# Mutating a minibinder against glutathione S-transferase kappa 1

Target, a fungal (Dikarya) glutathione S-transferase kappa 1: MGGHIDCYLDVASFYGYLTLVYLLKQRARLASYDVTVEFHPIFLGGVNVGSGNKPPWTLPAKAAYGKFDGDRAKKYHGFKTTDIEAPSWFPPLTLLPQRALCYIQSAFPAHTYEAIYLLLFRAMWTPPTQTDITNPALLVTVLSESTLFTPQEVTAIMSAVGQKEWKDKLLANTQKVLEQGAFGSPWMWVRNGEGKEEPFFGSDRFHFMWEYLGLPWQDIEILPKGREKAKL

Starting binder, 85 residues: SRYSKEDAKELHDRLRDFFAKNPDILMEFLARLDDEAIEFLVFGRAPDIEEAISKIAEFPEGLPPDEKARMPDELERLVRRLFAQ

Backbone model:
Amino acid sequence: MGGHIDCYLDVASFYGYLTLVYLLKQRARLASYDVTVEFHPIFLGGVNVGSGNKPPWTLPAKAAYGKFDGDRAKKYHGFKTTDIEAPSWFPPLTLLPQRALCYIQSAFPAHTYEAIYLLLFRAMWTPPTQTDITNPALLVTVLSESTLFTPQEVTAIMSAVGQKEWKDKLLANTQKVLEQGAFGSPWMWVRNGEGKEEPFFGSDRFHFMWEYLGLPWQDIEILPKGREKAKL
Amino acid sequence: SRYSKEDAKELHDRLRDFFAKNPDILMEFLARLDDEAIEFLVFGRAPDIEEAISKIAEFPEGLPPDEKARMPDELERLVRRLFAQ
Repeated sequence: MGGHIDCYLDVASFYGYLTLVYLLKQRARLASYDVTVEFHPIFLGGVNVGSGNKPPWTLPAKAAYGKFDGDRAKKYHGFKTTDIEAPSWFPPLTLLPQRALCYIQSAFPAHTYEAIYLLLFRAMWTPPTQTDITNPALLVTVLSESTLFTPQEVTAIMSAVGQKEWKDKLLANTQKVLEQGAFGSPWMWVRNGEGKEEPFFGSDRFHFMWEYLGLPWQDIEILPKGREKAKL
Repeated sequence: SRYSKEDAKELHDRLRDFFAKNPDILMEFLARLDDEAIEFLVFGRAPDIEEAISKIAEFPEGLPPDEKARMPDELERLVRRLFAQ
């Protein structure tokens, strides 16, 4: 019984954002079944280079389809389609914010780390004001305005992003997922109650993860006519 | 300019192909690059693309011998040709 989900995220990934939001919403219910969740920064650019994967938007047919699929994913997760848009500087080089997250994960309580991870996603993806958190001065602004850190702590974070230890931590996380077979983000490495481990990719595989974890879940079915409002 | 946009694109494509076939040495390579050179490797762009290429051209000299031996001569020659201007 129980299990563990290691969820590997880069702020460059829209579907990573949806996955973070979703798993945070599920945290308490997962915990009631002794399933724990941990989120880890990776460098998605490094995953793409090492796997040979090309982002789907580099193929015009996939880019066109991705608009429809992305809008469906937003709605499924409770967003309006206008609540999340790719910033004008997409695709970003996310080394700076991901290194910061590695340090914050080590130096602060888990709830602080998860809160700032979510805020960094929101800062980049939420119109009308989108913040280029890959710019050091703008990252400082987001950290300072978050109310999660003192000015001294923000200074420590910005010192840490230049240190070899935290640059290496991000690369070590990225190496780990490449060794697991990763080709994108979100990437989940899941250990079930029998101690077996398997990967899951994307923001649309959660019911397969629930099955693998031995969790009770309800299949997706068309409701009988006349019953669409029976569950409030 | 010391190189064409076509030369830079060829270098980028060749580096991406090399590391897709040799992912085990990628993180050590990235650890030796500054962020601008990493941006070129990932996206084929950089704020100063000539400087990024110059940093990449220095890479073979810094590799352990076993990793250097895996780099194709034609890739190393292309990197050095673009840098030499």

The site on the target includes a glycine-rich stretch from Phe43 to Asn53, with Val49 on a short helix. Nearby are the Pro91–Leu93 loop, Leu95 and Arg99, and a helix bearing Leu171, Gln175 and Leu178. Every structure here is a model, and every verdict on binding is computed rather than measured.

Each round mutates the reference, the best design so far, which begins as the starting binder.

## Helices 2 and 3 at the edges of the site

Round 1 changes methionine 27 to histidine in binder helix 2, where the methionine lies against the target's Leu171, Thr174 and Gln175. Predicted affinity holds level, so the reference stays. His27 keeps Leu171 and Gln175 and trades Thr174 for Ala172, while binder Arg16 gains a hydrogen bond to the target's Asn48 backbone. This partly polar surface seems to accept a polar ring as readily as a flexible hydrophobic chain.

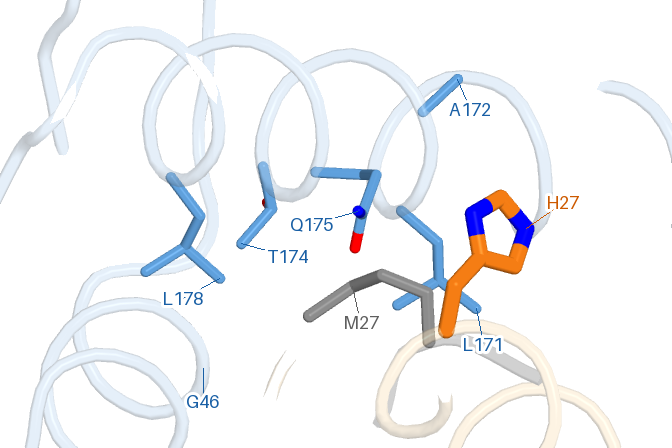
Methionine 27 to histidine, with the old side chain gray, the new one orange and target residues, including Leu171, Ala172 and Gln175, blue. Only one of the repeated predictions is pictured each time, with dashes for its possible hydrogen bonds; a bond that most other predictions lack is treated as absent in the text.

In round 2, the mutation is aspartate 35 to glutamate. The aspartate, in helix 3, touches target Leu95 and forms a salt bridge with target Arg99. The design scores alongside the reference and is set aside. Glu35 preserves both interactions, although contacts from binder Pro23, Met27 and Glu39 slip. Arginine's flexibility probably lets it meet a carboxylate at either length.

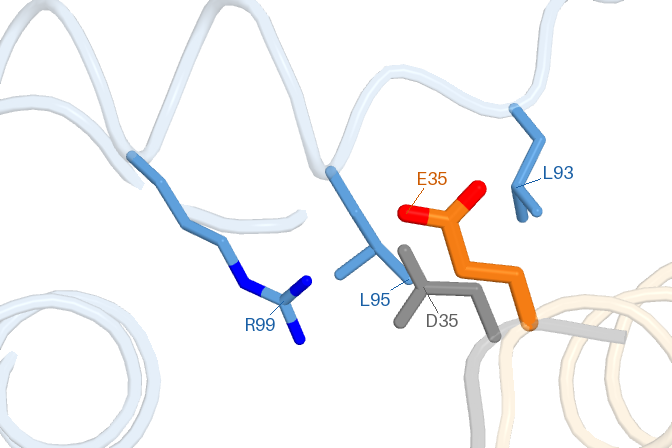
Aspartate 35 to glutamate, beside target Leu93, Leu95 and Arg99.

## Around target Val49 and Gly50

Round 3 combines arginine 16 to lysine with valine 42 to tyrosine. Arg16, in helix 1, rests on target Val49 and hydrogen-bonds to the Asn53 backbone; Val42, in helix 3, meets target Phe43, Gly45 and Val49. Predicted affinity falls sharply, and the pair is dropped. Lys16 only grazes Val49, Tyr42 retains just Gly45, and helix 2 loses some contacts. A tyrosine may be too large for the space valine fills, but the two mutations are not separated.

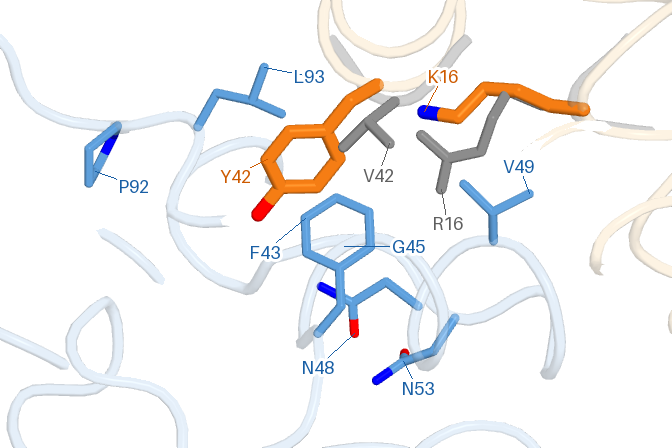
Valine 42 to tyrosine and arginine 16 to lysine, with target Phe43, Gly45, Val49 and Asn53.

Round 4 takes proline 23 to asparagine in helix 2, replacing a ring that sits against target Gly50. Predicted binding is essentially unchanged, and proline remains. Asn23 keeps the contact and adds a hydrogen bond to the Gly50 backbone, while binder Phe19 loses target Val49. The new bond may simply replace one made with water.

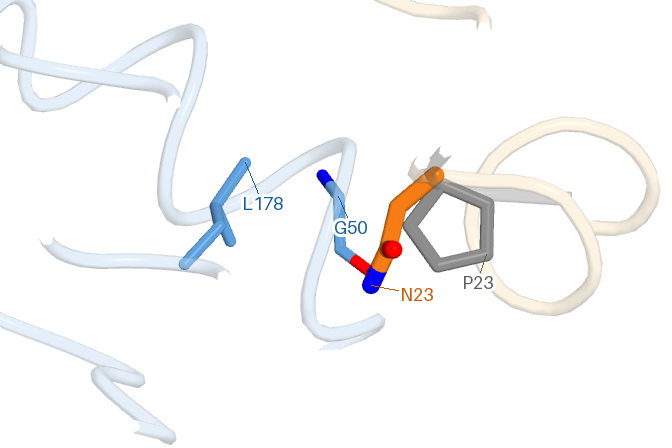
Proline 23 to asparagine, near target Gly50 and Leu178.

For round 5, the mutation is leucine 41 to tyrosine, at a helix 3 position touching target Val49. The variant scores on a par with the reference and is not kept. Tyr41 still reaches Val49, suggesting room for a ring. Elsewhere, binder Pro23 shifts from target Gly50 to Leu178, and Arg16 gives up Val49 and Asn53 and approaches the like-charged target Lys54. Those Arg16 contacts therefore look dispensable.

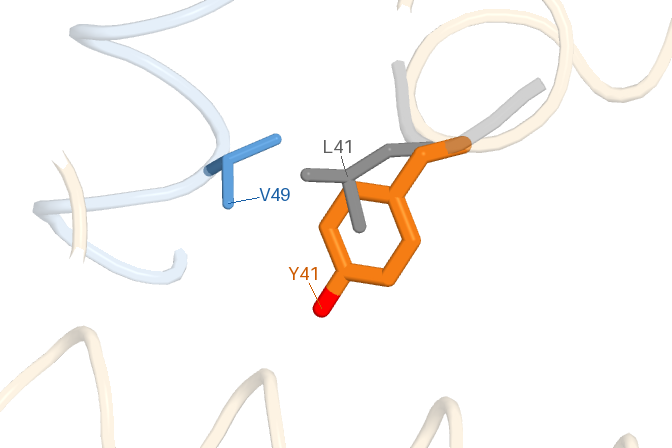
Leucine 41 to tyrosine, next to target Val49.

Round 6 makes two mutations in helix 1, phenylalanine 19 to histidine and alanine 20 to leucine. Phe19 leans on target Val49, while Ala20 brushes Val49, Gly50 and Gly52. Together they are predicted to weaken binding, and both are discarded. His19 still meets Val49, Leu20 only skims the stretch from Val49 to Gly52, and binder Arg16 loses its bond to target Asn53. Either a more polar ring beside the valine or extra bulk near the glycines could be responsible.

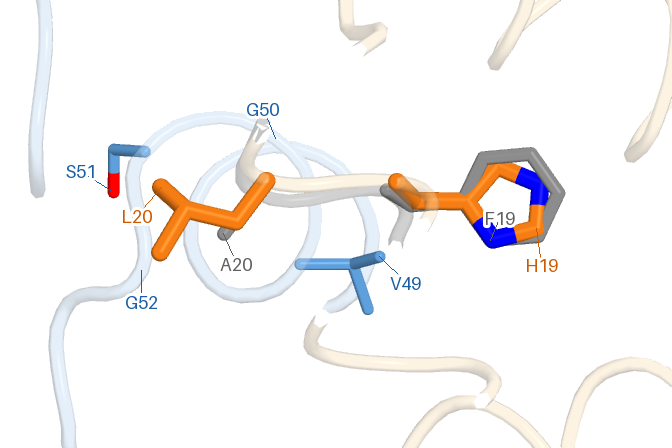
Alanine 20 to leucine and phenylalanine 19 to histidine, along target Val49, Gly50, Ser51 and Gly52.

## The Leu171 helix, the Pro91 loop and Asn53

Round 7 changes methionine 27 to leucine, again at the contact with target Leu171, Thr174 and Gln175. Predicted affinity hardly moves, so methionine stays. Leu27 holds Leu171 and Gln175 but not Thr174. All three side chains tried here reach that same pair, which may be all the position needs.

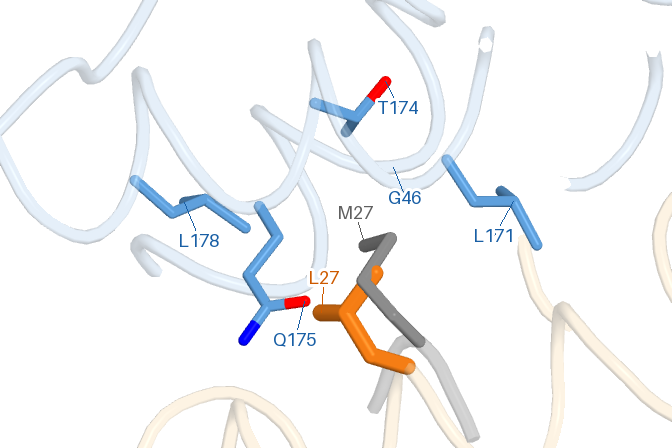
Methionine 27 to leucine, facing target Leu171, Thr174 and Gln175.

In round 8, the mutation is phenylalanine 43 to leucine. This binder phenylalanine, in helix 3, covers the target's Pro91, Pro92 and Leu93. The result scores level with the reference and is left behind. Leu43 keeps Pro91 and Leu93 but misses Pro92, and binder Pro23 and Met27 shed contacts. The nonpolar loop apparently does not require an aromatic partner.

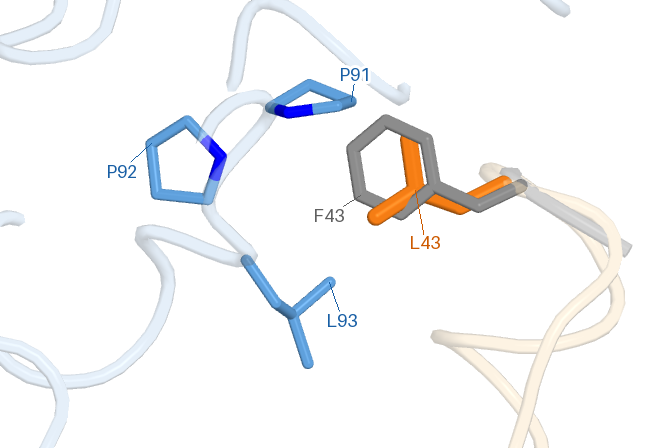
Binder phenylalanine 43 to leucine, over target Pro91, Pro92 and Leu93.

Round 9 tries arginine 16 to leucine, at the residue linking target Val49 and the Asn53 backbone. No real change in binding is predicted, and arginine is retained. Leu16 touches Val49 but cannot make the side-chain hydrogen bond, and binder Met27 loses target Leu171 and Thr174. Neither the charge nor the bond seems essential, which makes Tyr42 the likelier, though unproven, cause in round 3.

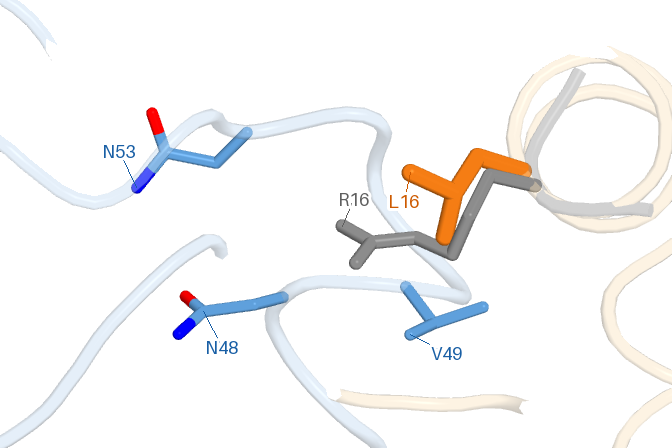
Arginine 16 to leucine, with target Asn48, Val49 and Asn53.

Round 10 changes phenylalanine 43 to tyrosine, on the binder ring that spans target Pro91 to Leu93. Predicted affinity is flat, leaving the reference in place. Tyr43 preserves those contacts and hydrogen-bonds to the Pro92 backbone. Since leucine, phenylalanine and tyrosine fare alike, covering the loop probably matters more than bonding to it.

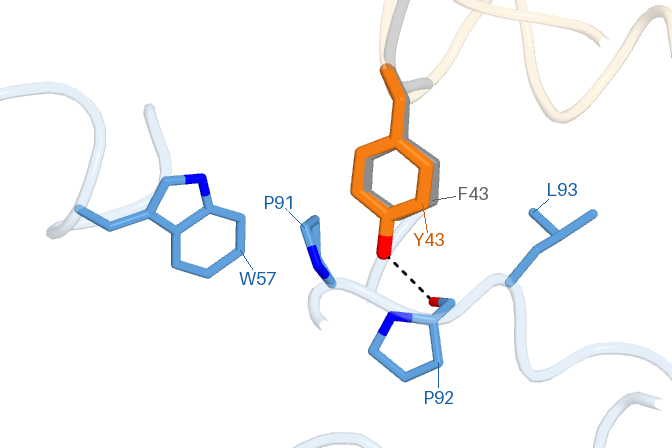
Binder phenylalanine 43 to tyrosine, with target Trp57, Pro91, Pro92 and Leu93.

## Facing target Phe43

Round 11 mutates isoleucine 38 to glutamate in helix 3, where the isoleucine contacts target Phe43 and Leu95. The design scores far below the reference and is rejected. Glu38 keeps Leu95 but loses Phe43, and helix 2 contacts with target Gly50 and Thr174 lapse. A carboxylate among hydrophobic side chains probably sheds water without compensation, and it forms no salt bridge with the nearby target Arg99.

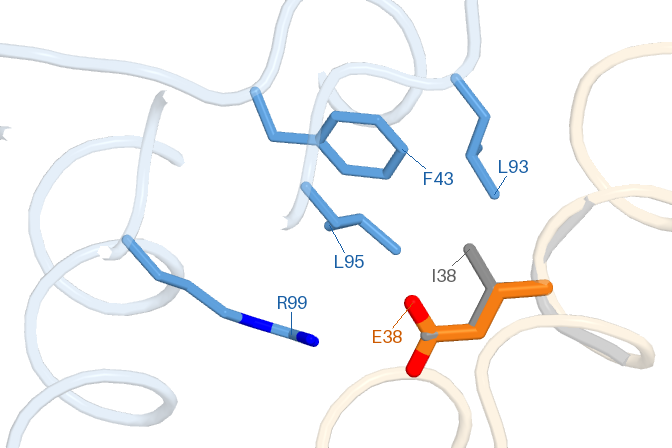
Isoleucine 38 to glutamate, among target Phe43, Leu93, Leu95 and Arg99.

Round 12 takes leucine 30 to phenylalanine, at a helix 2 position bridging target Phe43 and Leu171. Binding is predicted to stay much the same, so leucine remains. Phe30 keeps both partners and adds target Gly46, while binder Phe19 loses target Val49. The space seems to admit a larger hydrophobic group without rewarding it.

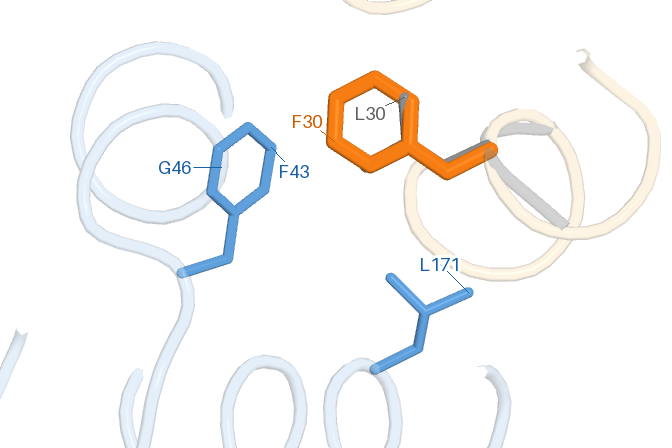
Leucine 30 to phenylalanine, beside target Phe43, Gly46 and Leu171.

## The Val49 cluster and the binder's loop

Round 13 changes phenylalanine 19 to tryptophan, on the helix 1 ring beside target Val49. It scores even with the reference and is not adopted. Trp19 touches the same valine and finds no new partner, so its extra surface probably goes unused.

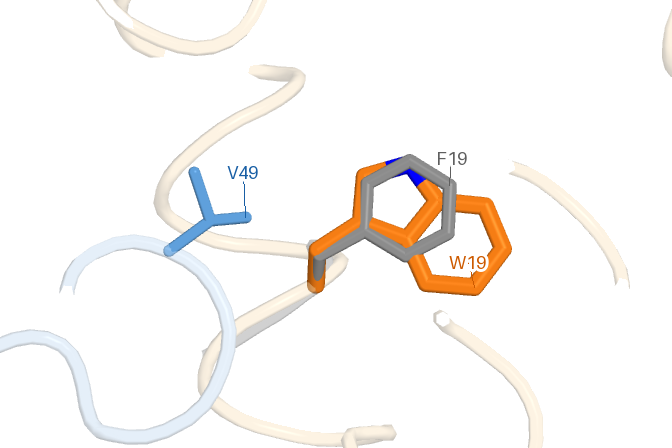
Phenylalanine 19 to tryptophan, next to target Val49.

Round 14 pairs leucine 26 to arginine with arginine 45 to valine. Leu26, in helix 2, presses against target Val49, and Arg45, in the loop after helix 3, hydrogen-bonds to the target's Pro91 backbone. The pair is predicted to weaken binding greatly and is discarded. Arg26 leaves Val49 for target Gly50 and Leu178, bonding to the Gly50 backbone, while Val45 has no lasting partner. Binder Pro23 loses Gly50, and Arg16 gains a bond to target Asn48. Uncovering Val49, releasing Pro91, or both could explain the drop.

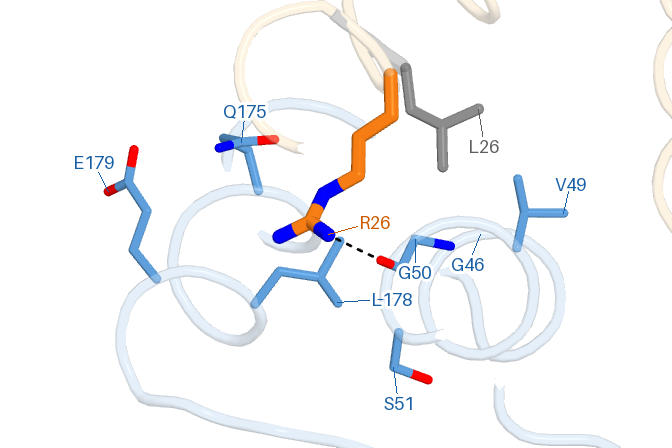
Leucine 26 to arginine, with target Val49, Gly50 and Leu178.

Round 15 combines leucine 41 to histidine with arginine 45 to glutamate, altering the binder's contacts with target Val49 and Pro91, respectively. Predicted affinity falls steeply, and neither mutation is kept. His41 still touches Val49, but Glu45 makes no stable contact; a carboxylate cannot donate a hydrogen bond to a backbone carbonyl. The loss of Arg45 is common to this round and the previous one, which points to it without isolating it.

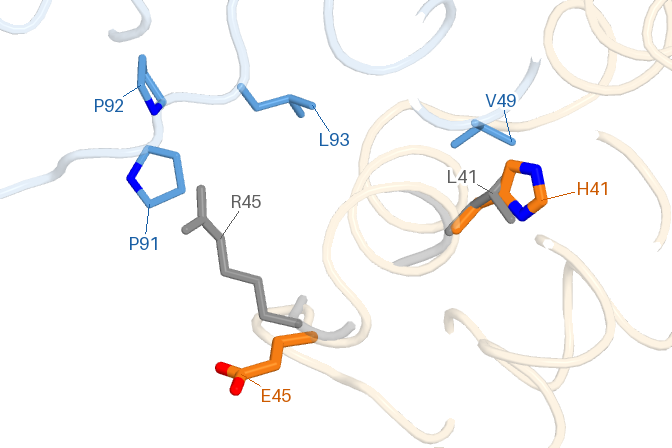
Arginine 45 to glutamate and leucine 41 to histidine, with target Val49, Pro91, Pro92 and Leu93.

## Helices 4 and 5, and the Gly50 contact

Round 16 mutates glutamate 67 to glutamine in helix 5, where the glutamate has no persistent contact with the target. Predicted affinity rises, and this design becomes the reference. Gln67 also stays clear of the target, while binder Pro23 loosens from target Gly50 and Met27 from Leu171 and Thr174. The contacts do not explain the gain; removing a negative charge might act through the binder's fold or overall electrostatics.

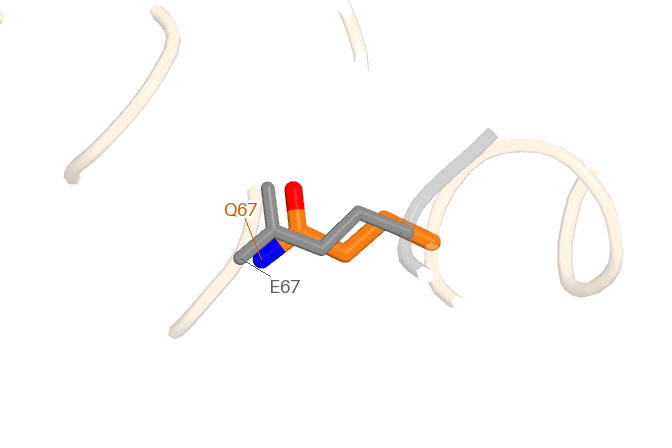
Glutamate 67 to glutamine, with no target residue close enough to draw.

Round 17 repeats proline 23 to asparagine, now with Gln67 present and the proline only glancing off target Gly50. The variant scores about even with the new reference, which stands. Asn23 again contacts Gly50 and bonds to its backbone. As in round 4, the bond appears to offer little on its own.

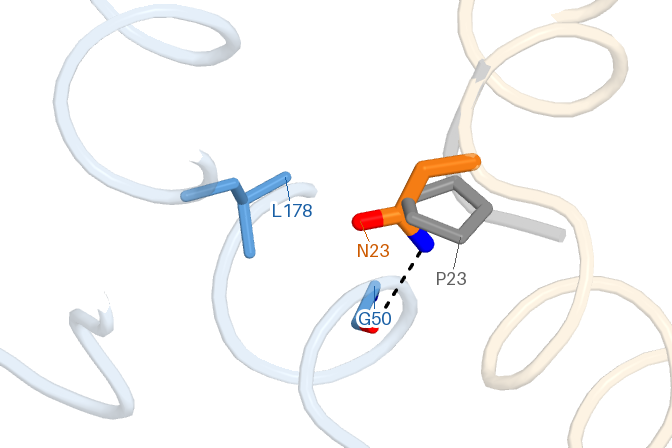
Proline 23 to asparagine in the Gln67 design, near target Gly50 and Leu178.

Round 18 joins proline 23 to asparagine with proline 60 to methionine. Pro23 lightly touches target Gly50, and Pro60, in helix 4, has no regular target partner. The combination is predicted to strengthen binding and becomes the reference. Asn23 makes its usual Gly50 contact and hydrogen bond, while Met60 remains off the interface. Comparison with round 17 credits Met60, at least alongside Asn23. Contacts give no reason, though replacing a proline could make helix 4 more regular.

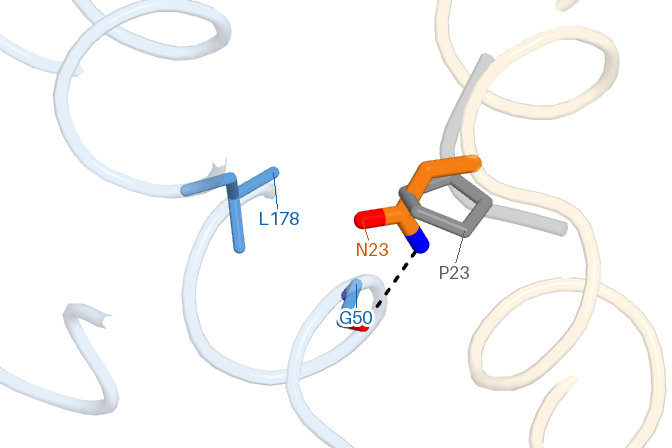
Proline 23 to asparagine in the design also carrying Met60, with target Gly50 and Leu178.

## What this target asks of a binder

The best design carries Asn23, Met60 and Gln67. It scores far above the starting binder, and its interface is modelled with confidence.

Final sequence: SRYSKEDAKELHDRLRDFFAKNNDILMEFLARLDDEAIEFLVFGRAPDIEEAISKIAEFMEGLPPDQKARMPDELERLVRRLFAQ

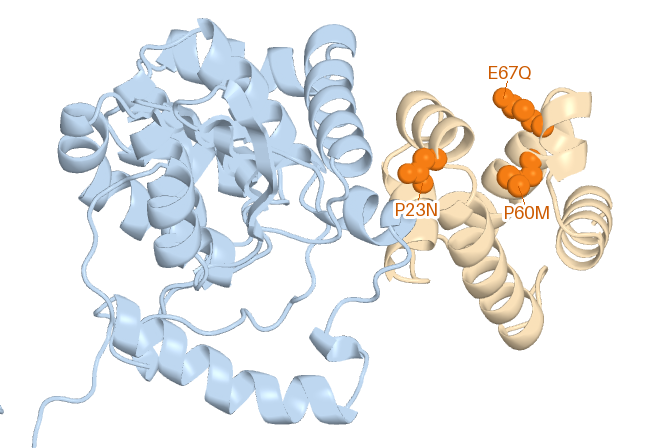
The final complex, with the target pale blue, the binder pale orange and the side chains that differ from the start as orange spheres.

The predictions favor hydrophobic cover for target Phe43, Leu95 and Val49. Binder Ile38 is the clearest case, since glutamate there is costly alone. They also favor keeping leucine at 26, a compact valine at 42 and an arginine at 45 that reaches the target's Pro91 backbone, although that evidence comes from paired mutations.

Other binder positions allow a choice: leucine or phenylalanine at 30, leucine or tyrosine at 41, phenylalanine or tryptophan at 19, and leucine or an aromatic ring at 43 over the target's Pro91 loop. Either acidic residue at 35 pairs with target Arg99. Positions 16, 23 and 27 accept both polar and nonpolar side chains, and added hydrogen bonds at 23 or 43 bring no predicted gain by themselves. Both predicted improvements involve positions off the interface, favoring glutamine at 67 and, with Asn23, methionine at 60.

The predictions argue against a negative charge at binder position 38 and against the pairs Lys16 with Tyr42, His19 with Leu20, Arg26 with Val45, and His41 with Glu45.